# Designing a minibinder against a carrier domain-containing protein

The target is a carrier domain-containing protein from Nocardiopsaceae.

Target sequence: MPSQNHLPSREEVSAWLAERVARHARLRPQDVEADRPLTDYGLDSVSVFVLCGEFEDRHRVQVEPTSVWEHPTVRTLTDLLMESVAARDTLPSGTSGGDL

Starting binder: SREAELRAALEQLLRDLERYVRERPGKARTFEQFRARVKNAIRIYRVLERRLGGDGKYARRLSRLRRKLKRLKREVRRLERERRRQ

This is the structural model for those sequences.
Amino acid sequence: MPSQNHLPSREEVSAWLAERVARHARLRPQDVEADRPLTDYGLDSVSVFVLCGEFEDRHRVQVEPTSVWEHPTVRTLTDLLMESVAARDTLPSGTSGGDL
Amino acid sequence: SREAELRAALEQLLRDLERYVRERPGKARTFEQFRARVKNAIRIYRVLERRLGGDGKYARRLSRLRRKLKRLKREVRRLERERRRQ
């Protein structure tokens, strides 16, 4: 069931991302720089999409990844995820991709 | 240009997914990890199909990925059946 009483703040989303990046890079979350490309922490484009999928599952949103194509950072990915939170009640539940 | 940069990023994602599908599900240590990796690959494939599927340049690669993912999804279903029998 979705939580109707808790919307994540930008600060909460940023901290969530920093924790996951830090875990991957074996750093403390406070040592993750908000404007450093995630590829500098060893995250490839698939890893970024996996993080987006975890956020989708956690908050029942659909994340459109087109705005993070070039060198996403904690800051720019936070922006994208916050956009999906703001738009969640307008997203269709349909899927595509053939017989998968 | 911006369009060329976005196209290059989609092509990189396609390459990264091709590598991921080849390398990651077979190295899973648990069924849950295997299932999650297959689920993640399918999610990414759907993005690529939506964005590149109308361009015949990528048709063979997308078709090959879809076939691989279909086989992996069948394997997930088989393992789920085996776990229910125990």

All structures and outcomes here come from computation, and none has been measured in an experiment.

## The surface around target Val46, Phe49 and Trp69

What do E5K, L10F and Y20L do to the starting design? In binder helix 1, Glu5 lies near the target's like-charged Glu70, Leu10 rests on its Trp69, and Tyr20 on its Val46.

The variant is expected to be a weaker binder, so the start remains the running best. Lys5 finds no steady partner, Phe10 still meets target Trp69, and Leu20 only grazes target Val46. The lost packing may outweigh any relief from charge repulsion.

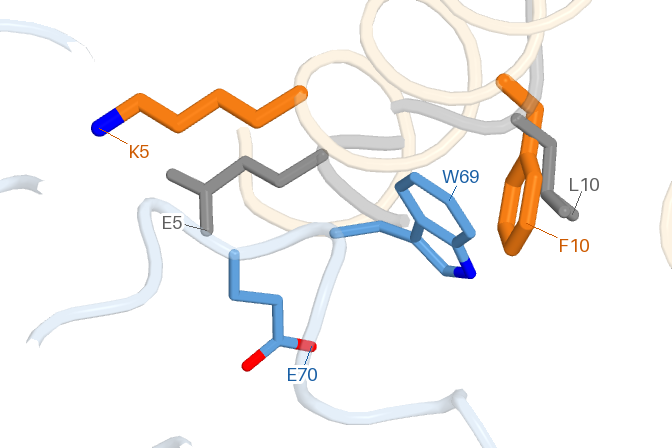
L10F and E5K beside target Trp69 and Glu70, with old side chains gray, new ones orange and target residues blue. Throughout, dashed lines are the polar contacts of just the one model drawn; only those that persist from model to model count as bonds in the text.

Binder Leu13 sits against the target's Ser45, Phe49 and Trp69, while Ile44, in helix 2, covers target Val46 and Phe49. How do L13Y and I44Q fare?

A much weaker binder is expected, and the model cannot place it reliably. Tyrosine may be too bulky here, and glutamine too polar for a hydrophobic surface.

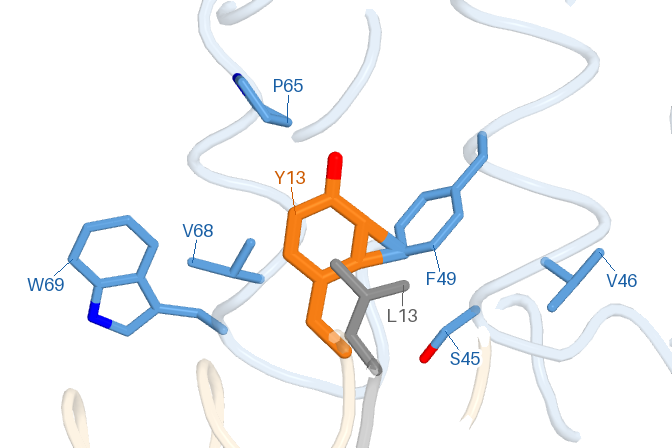
L13Y among target Ser45, Val46, Phe49 and Trp69.

What if the same packing residues are changed by L13T and I44E?

This too is expected to be a far weaker binder, with no dependable pose. Threonine probably leaves space unfilled, while glutamate would bring a charge against nonpolar groups.

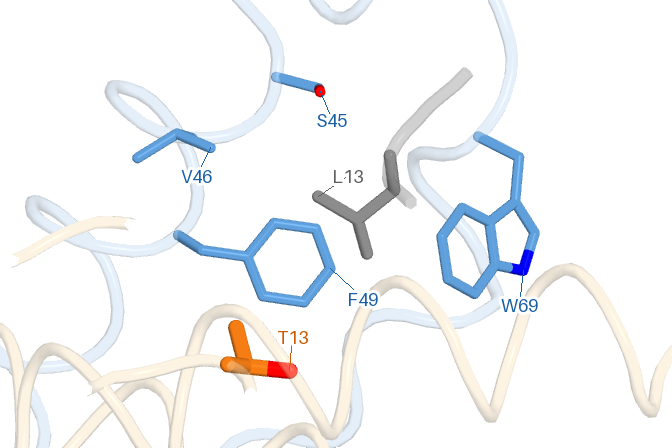
L13T, laid onto the earlier pose, with target Ser45, Val46, Phe49 and Trp69.

The next step combines Y20R, I44F and E49L. Binder Tyr20 and Ile44 share target Val46, Ile44 also meets target Phe49, and the binder's Glu49, in helix 2, has no steady contact. What follows?

The prediction is a much weaker binder whose placement is uncertain. Phenylalanine keeps position 44 hydrophobic, so shape may matter too, although either accompanying mutation could be responsible.

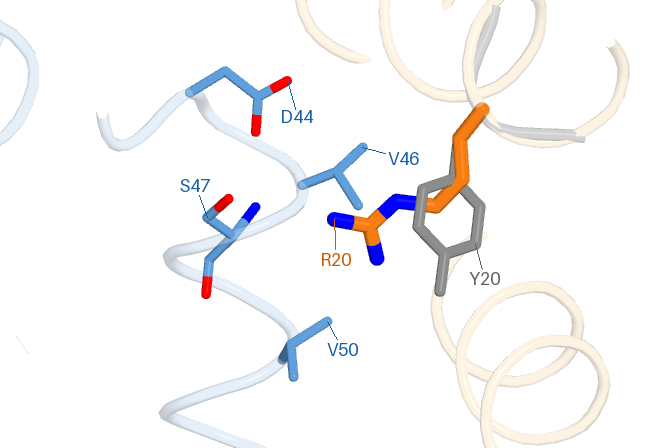
Y20R, laid onto the earlier pose, near target Asp44, Val46 and Val50.

How does helix 1 respond to E5M and A9F, which replace the glutamate near target Glu70 and a small alanine touching target Trp69?

The design is expected to be a stronger binder and becomes the running best. Met5 lies against the target's Trp69 and Glu70, and Phe9 reaches its Ser45, Phe49, Thr66 and Trp69. Broader packing and the removal of a repulsion plausibly both contribute.

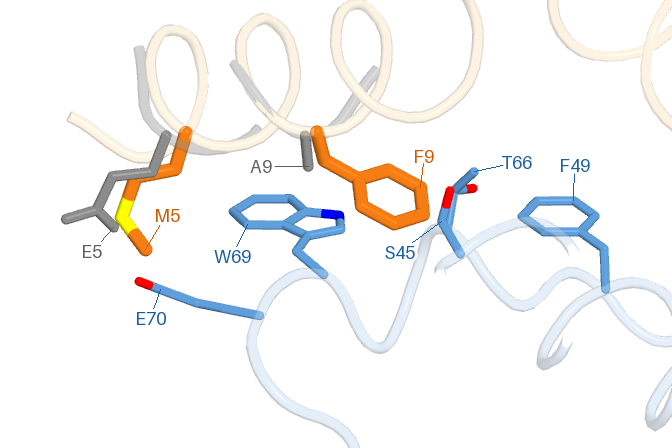
A9F and E5M with target Phe49, Thr66, Trp69 and Glu70.

## The stretch from target Glu64 to His71

Binder Gln12, in helix 1, grazes target Ser45. In helix 2, Asn40 rests on target Val50, and Arg51 forms a salt bridge to target Glu64 and a hydrogen bond to target Thr66. What comes of Q12E, N40H and R51E?

Together they give what is expected to be a stronger binder, and all are carried forward. Glu12 brushes target Ser45 and His71, His40 stays on target Val50, and Glu51 leans on target Thr66, close to the like-charged Glu64. Binder Arg19 loses its salt bridge to target Asp44. These changes do not explain the gain, though new packing of binder Phe9 on target Val68 and binder Val47 on target Pro65 may compensate.

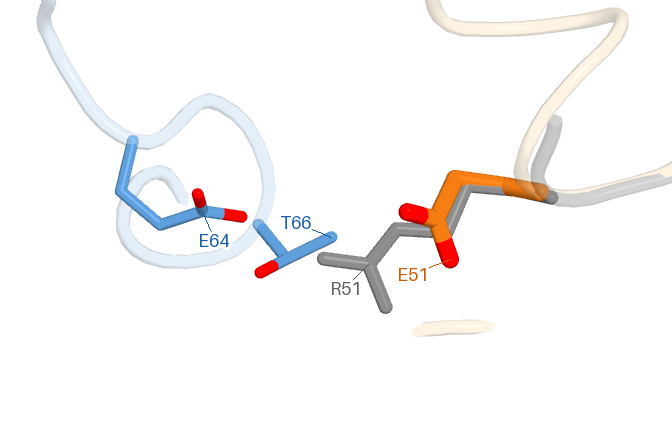
R51E beside target Glu64 and Thr66.

Early in helix 1, Arg2 lightly touches target Trp69, and Leu6 now only skims target Thr66 and Trp69. What is the effect of R2I and L6V?

The result is expected to be a far weaker binder. The pose shifts, putting Ile2 on target Val50 and leaving Val6 without a steady partner. Binder Arg43 loses its packing on target Gly53, and binder Tyr45 and Arg46 lose their hold on target Leu100. Even light contacts may help set the binder's orientation.

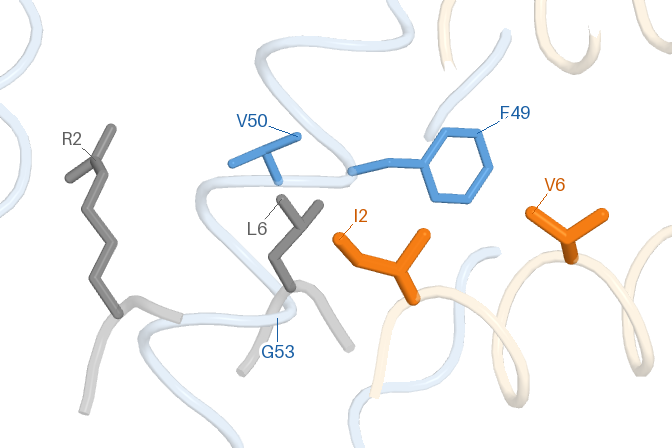
L6V and R2I, with the old binder laid onto the new pose, near target Phe49, Val50 and Gly53.

What about F9K, E12Y and E49M? Binder Phe9 nestles against the target's Phe49, Val68 and Trp69, Glu12 brushes its Ser45 and His71, and binder Glu49 has no regular partner.

A far weaker binder is predicted, with no trustworthy pose. Placing a charged lysine on an aromatic patch is a likely cause, though this step does not isolate it.

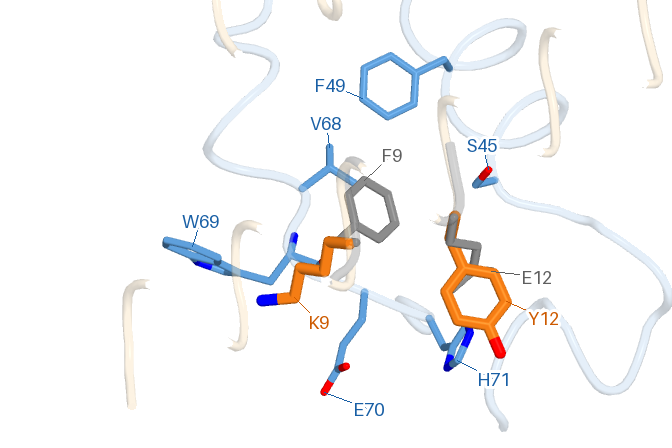
F9K and E12Y, laid onto the earlier pose, with target Ser45, Phe49, Trp69 and His71.

## Target Glu56, Asp57 and the C-terminal tail

In helix 2, Arg43 lies over the target's Gly53 and forms salt bridges with its Glu56 and Asp57, while binder Leu6 skims target Thr66 and Trp69. Where do L6D and R43F lead?

They lead to what is expected to be a much weaker binder. Asp6 makes no steady contact, and Phe43 settles on target Phe49. Binder His40 gains target Glu54, while binder Arg50 loses a salt bridge to target Glu64 and binder Glu51 no longer sits near that charge. The new packing apparently cannot replace the lost charge pairs.

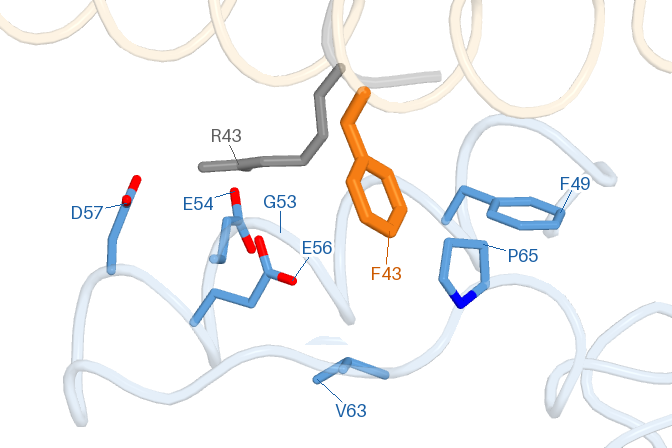
R43F with target Phe49, Gly53, Glu56 and Asp57.

What happens with K39R, R43Y and L69K? Binder Lys39 pairs with target Asp57 alongside the salt bridges of binder Arg43, and Leu69, in helix 3, just reaches target Leu100.

This variant is expected to be a far weaker binder and cannot be placed with confidence. K39R preserves the positive charge, so losing the charge at position 43 seems the likelier cause, although the other mutations may contribute.

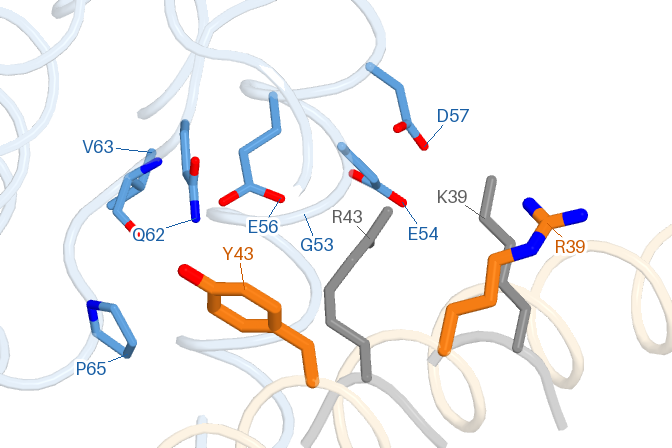
R43Y and K39R, laid onto the earlier pose, near target Gly53, Glu56 and Asp57.

Leu17, in helix 1, grazes target Val46. Lys70, in helix 3, lies along the target's Asp99 and Leu100 and pairs with the aspartate's charge. How do L17Y and K70G turn out?

The expectation is a much weaker binder, without a reliable pose. Glycine removes the side chain that holds the tail and tends to destabilize helices, while tyrosine may crowd position 17.

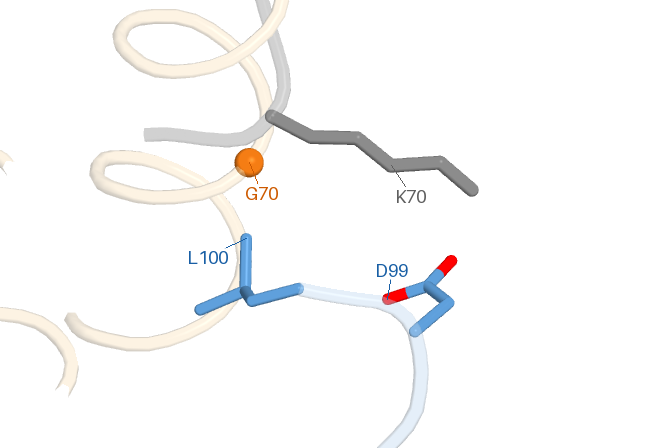
K70G, laid onto the earlier pose, beside target Asp99 and Leu100.

## The aromatic patch and the surrounding charges

Binder Phe9 contacts the target's Phe49, Val68 and Trp69, whereas Arg60, in helix 3, has no steady target contact. What do F9Y and R60E bring?

This pair is expected to make a stronger binder, which becomes the running best. Tyr9 fits against target Ser45, Phe49 and Trp69, and Glu60 has no steady partner. Binder Arg2 gains a salt bridge to target Glu70, and binder Glu51 is no longer close to target Glu64. Tyrosine may suit an aromatic patch with a polar edge, but an indirect effect of R60E is also possible.

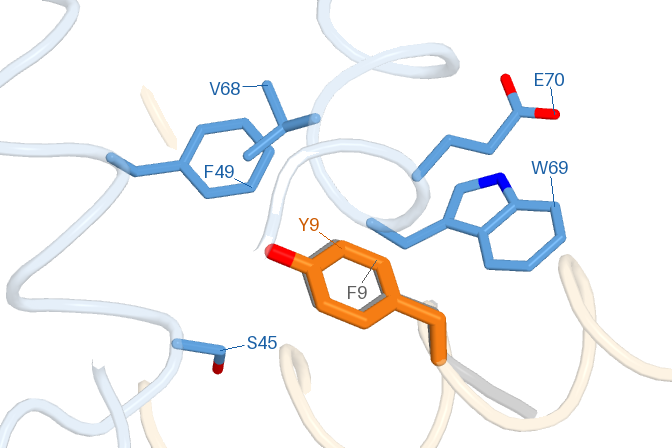
F9Y among target Ser45, Phe49, Val68 and Trp69.

What if Y20D and R50E replace the tyrosine resting on target Val46 and the helix 2 arginine paired with target Glu64?

A much weaker binder is expected, and no convincing pose emerges. Aspartate is probably a poor cover for valine, and glutamate at position 50 could turn attraction into repulsion.

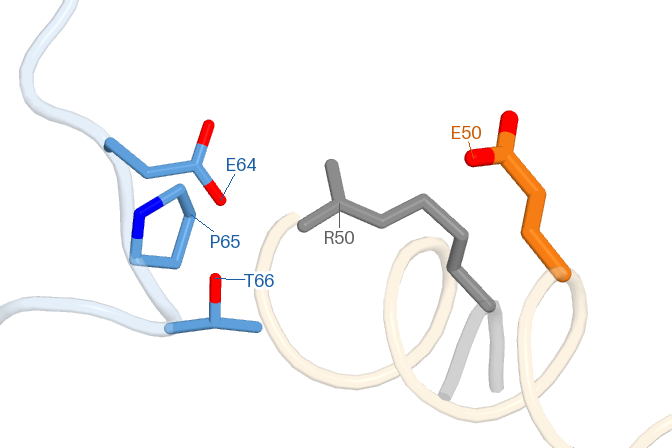
R50E, laid onto the earlier pose, with target Glu64, Pro65 and Thr66.

Binder Tyr9 meets the target's Ser45, Phe49 and Trp69, Glu12 brushes its Ser45, and His40 covers its Val50. What results from restoring the starting residues with Y9A, E12Q and H40N?

The design is expected to be a far weaker binder than the running best, and its pose is uncertain. Losing the ring at position 9 is a plausible cause. The contacts do not explain why the starting design finds a pose with these same residues.

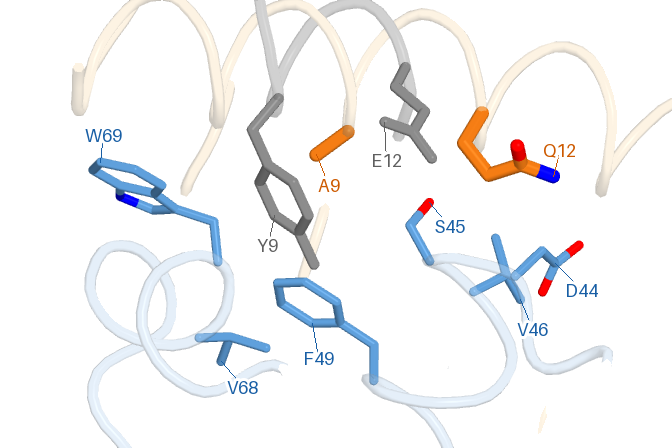
Y9A and E12Q, laid onto the earlier pose, near target Ser45, Phe49 and Trp69.

How does helix 2 take R43Q and R46Y? Its Arg43 bridges to target Glu56 and Asp57, and its Arg46 hydrogen-bonds to the backbone of target Leu100.

The variant is expected to be a weaker binder. Both new residues touch target Thr95, and Tyr46 rests on target Leu100 while keeping the backbone bond. Binder Tyr9 gains packing and a backbone hydrogen bond with target Val68. These additions probably cannot offset the missing salt bridges at position 43, along with lost links from binder Arg2, Leu6 and Lys73 to target Glu70, Thr66 and Leu100, respectively.

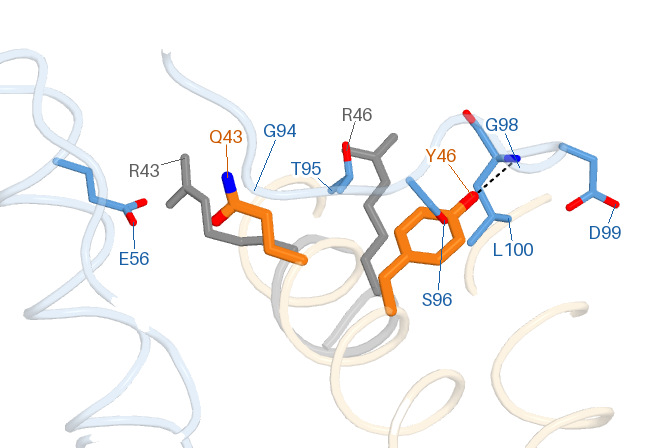
R46Y and R43Q with target Glu56, Thr95 and Leu100.

In helix 1, Met5 lies on target Trp69, and Leu13 on target Ser45, Val46 and Phe49. What do M5N and L13D do?

They are expected to yield a much weaker binder, with no well-defined placement. Both trade hydrophobic side chains for polar ones, and burying aspartate at position 13 is likely to be especially costly.

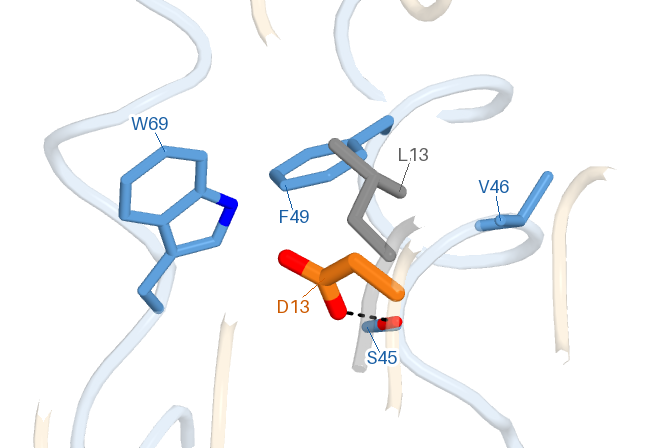
L13D among target Ser45, Val46, Phe49 and Trp69.

With binder Tyr9 against target Ser45, Phe49 and Trp69, and binder Glu12 just reaching that serine, what is the effect of Y9F and E12Q?

A weaker binder is expected, so the running best stands. Phe9 keeps target Phe49 and Trp69 but loses Ser45, which Gln12 still grazes, and binder Glu51 comes off target Thr66. This fits a useful role for the tyrosine hydroxyl, though the charge at position 12 may matter too.

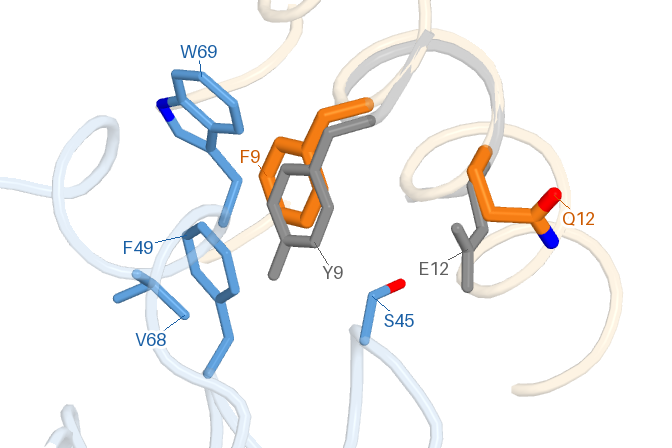
Y9F and E12Q with target Ser45, Phe49, Val68 and Trp69.

## The whole interface

The overall best design carries E5M, A9Y, Q12E, N40H, R51E and R60E, and is expected to be a much stronger binder than the start, with a confidently predicted interface.

Its sequence: SREAMLRAYLEELLRDLERYVRERPGKARTFEQFRARVKHAIRIYRVLERELGGDGKYAERLSRLRRKLKRLKREVRRLERERRRQ

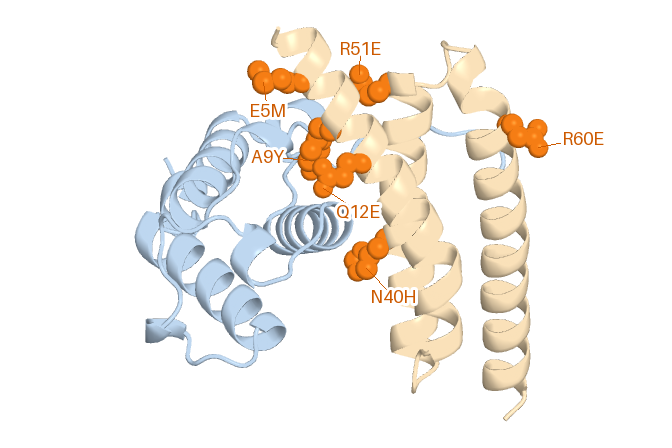
The final complex, with the target pale blue, the binder pale orange and side chains that differ from the start as orange spheres.

The predictions favor a binder that covers the target's Val46, Phe49 and Trp69 with well-fitted hydrophobic side chains: methionine at binder position 5, an aromatic ring at 9 (tyrosine in the best design), leucine at 13, tyrosine at 20 and isoleucine at 44. Beside this core, binder Asp16 hydrogen-bonds to target Ser45.

Around it, they favor positive side chains at binder positions 2, 39, 43 and 50, facing the target's Glu70, Asp57, Glu56 and Glu64, while binder Tyr45, Arg46, Arg66, Lys70 and Lys73 hold the tail at target Leu100. Not every salt bridge appears necessary, since the best design does without the one at position 51.

Because the mutations come in groups, lessons about single positions remain inferences. With that caution, the predictions argue against charged or small polar residues in the hydrophobic core, bulkier rings at 13 and 44, giving up Arg43, reversing the charge at 50, glycine at 70, and branched hydrophobic replacements for Arg2 and Leu6 together.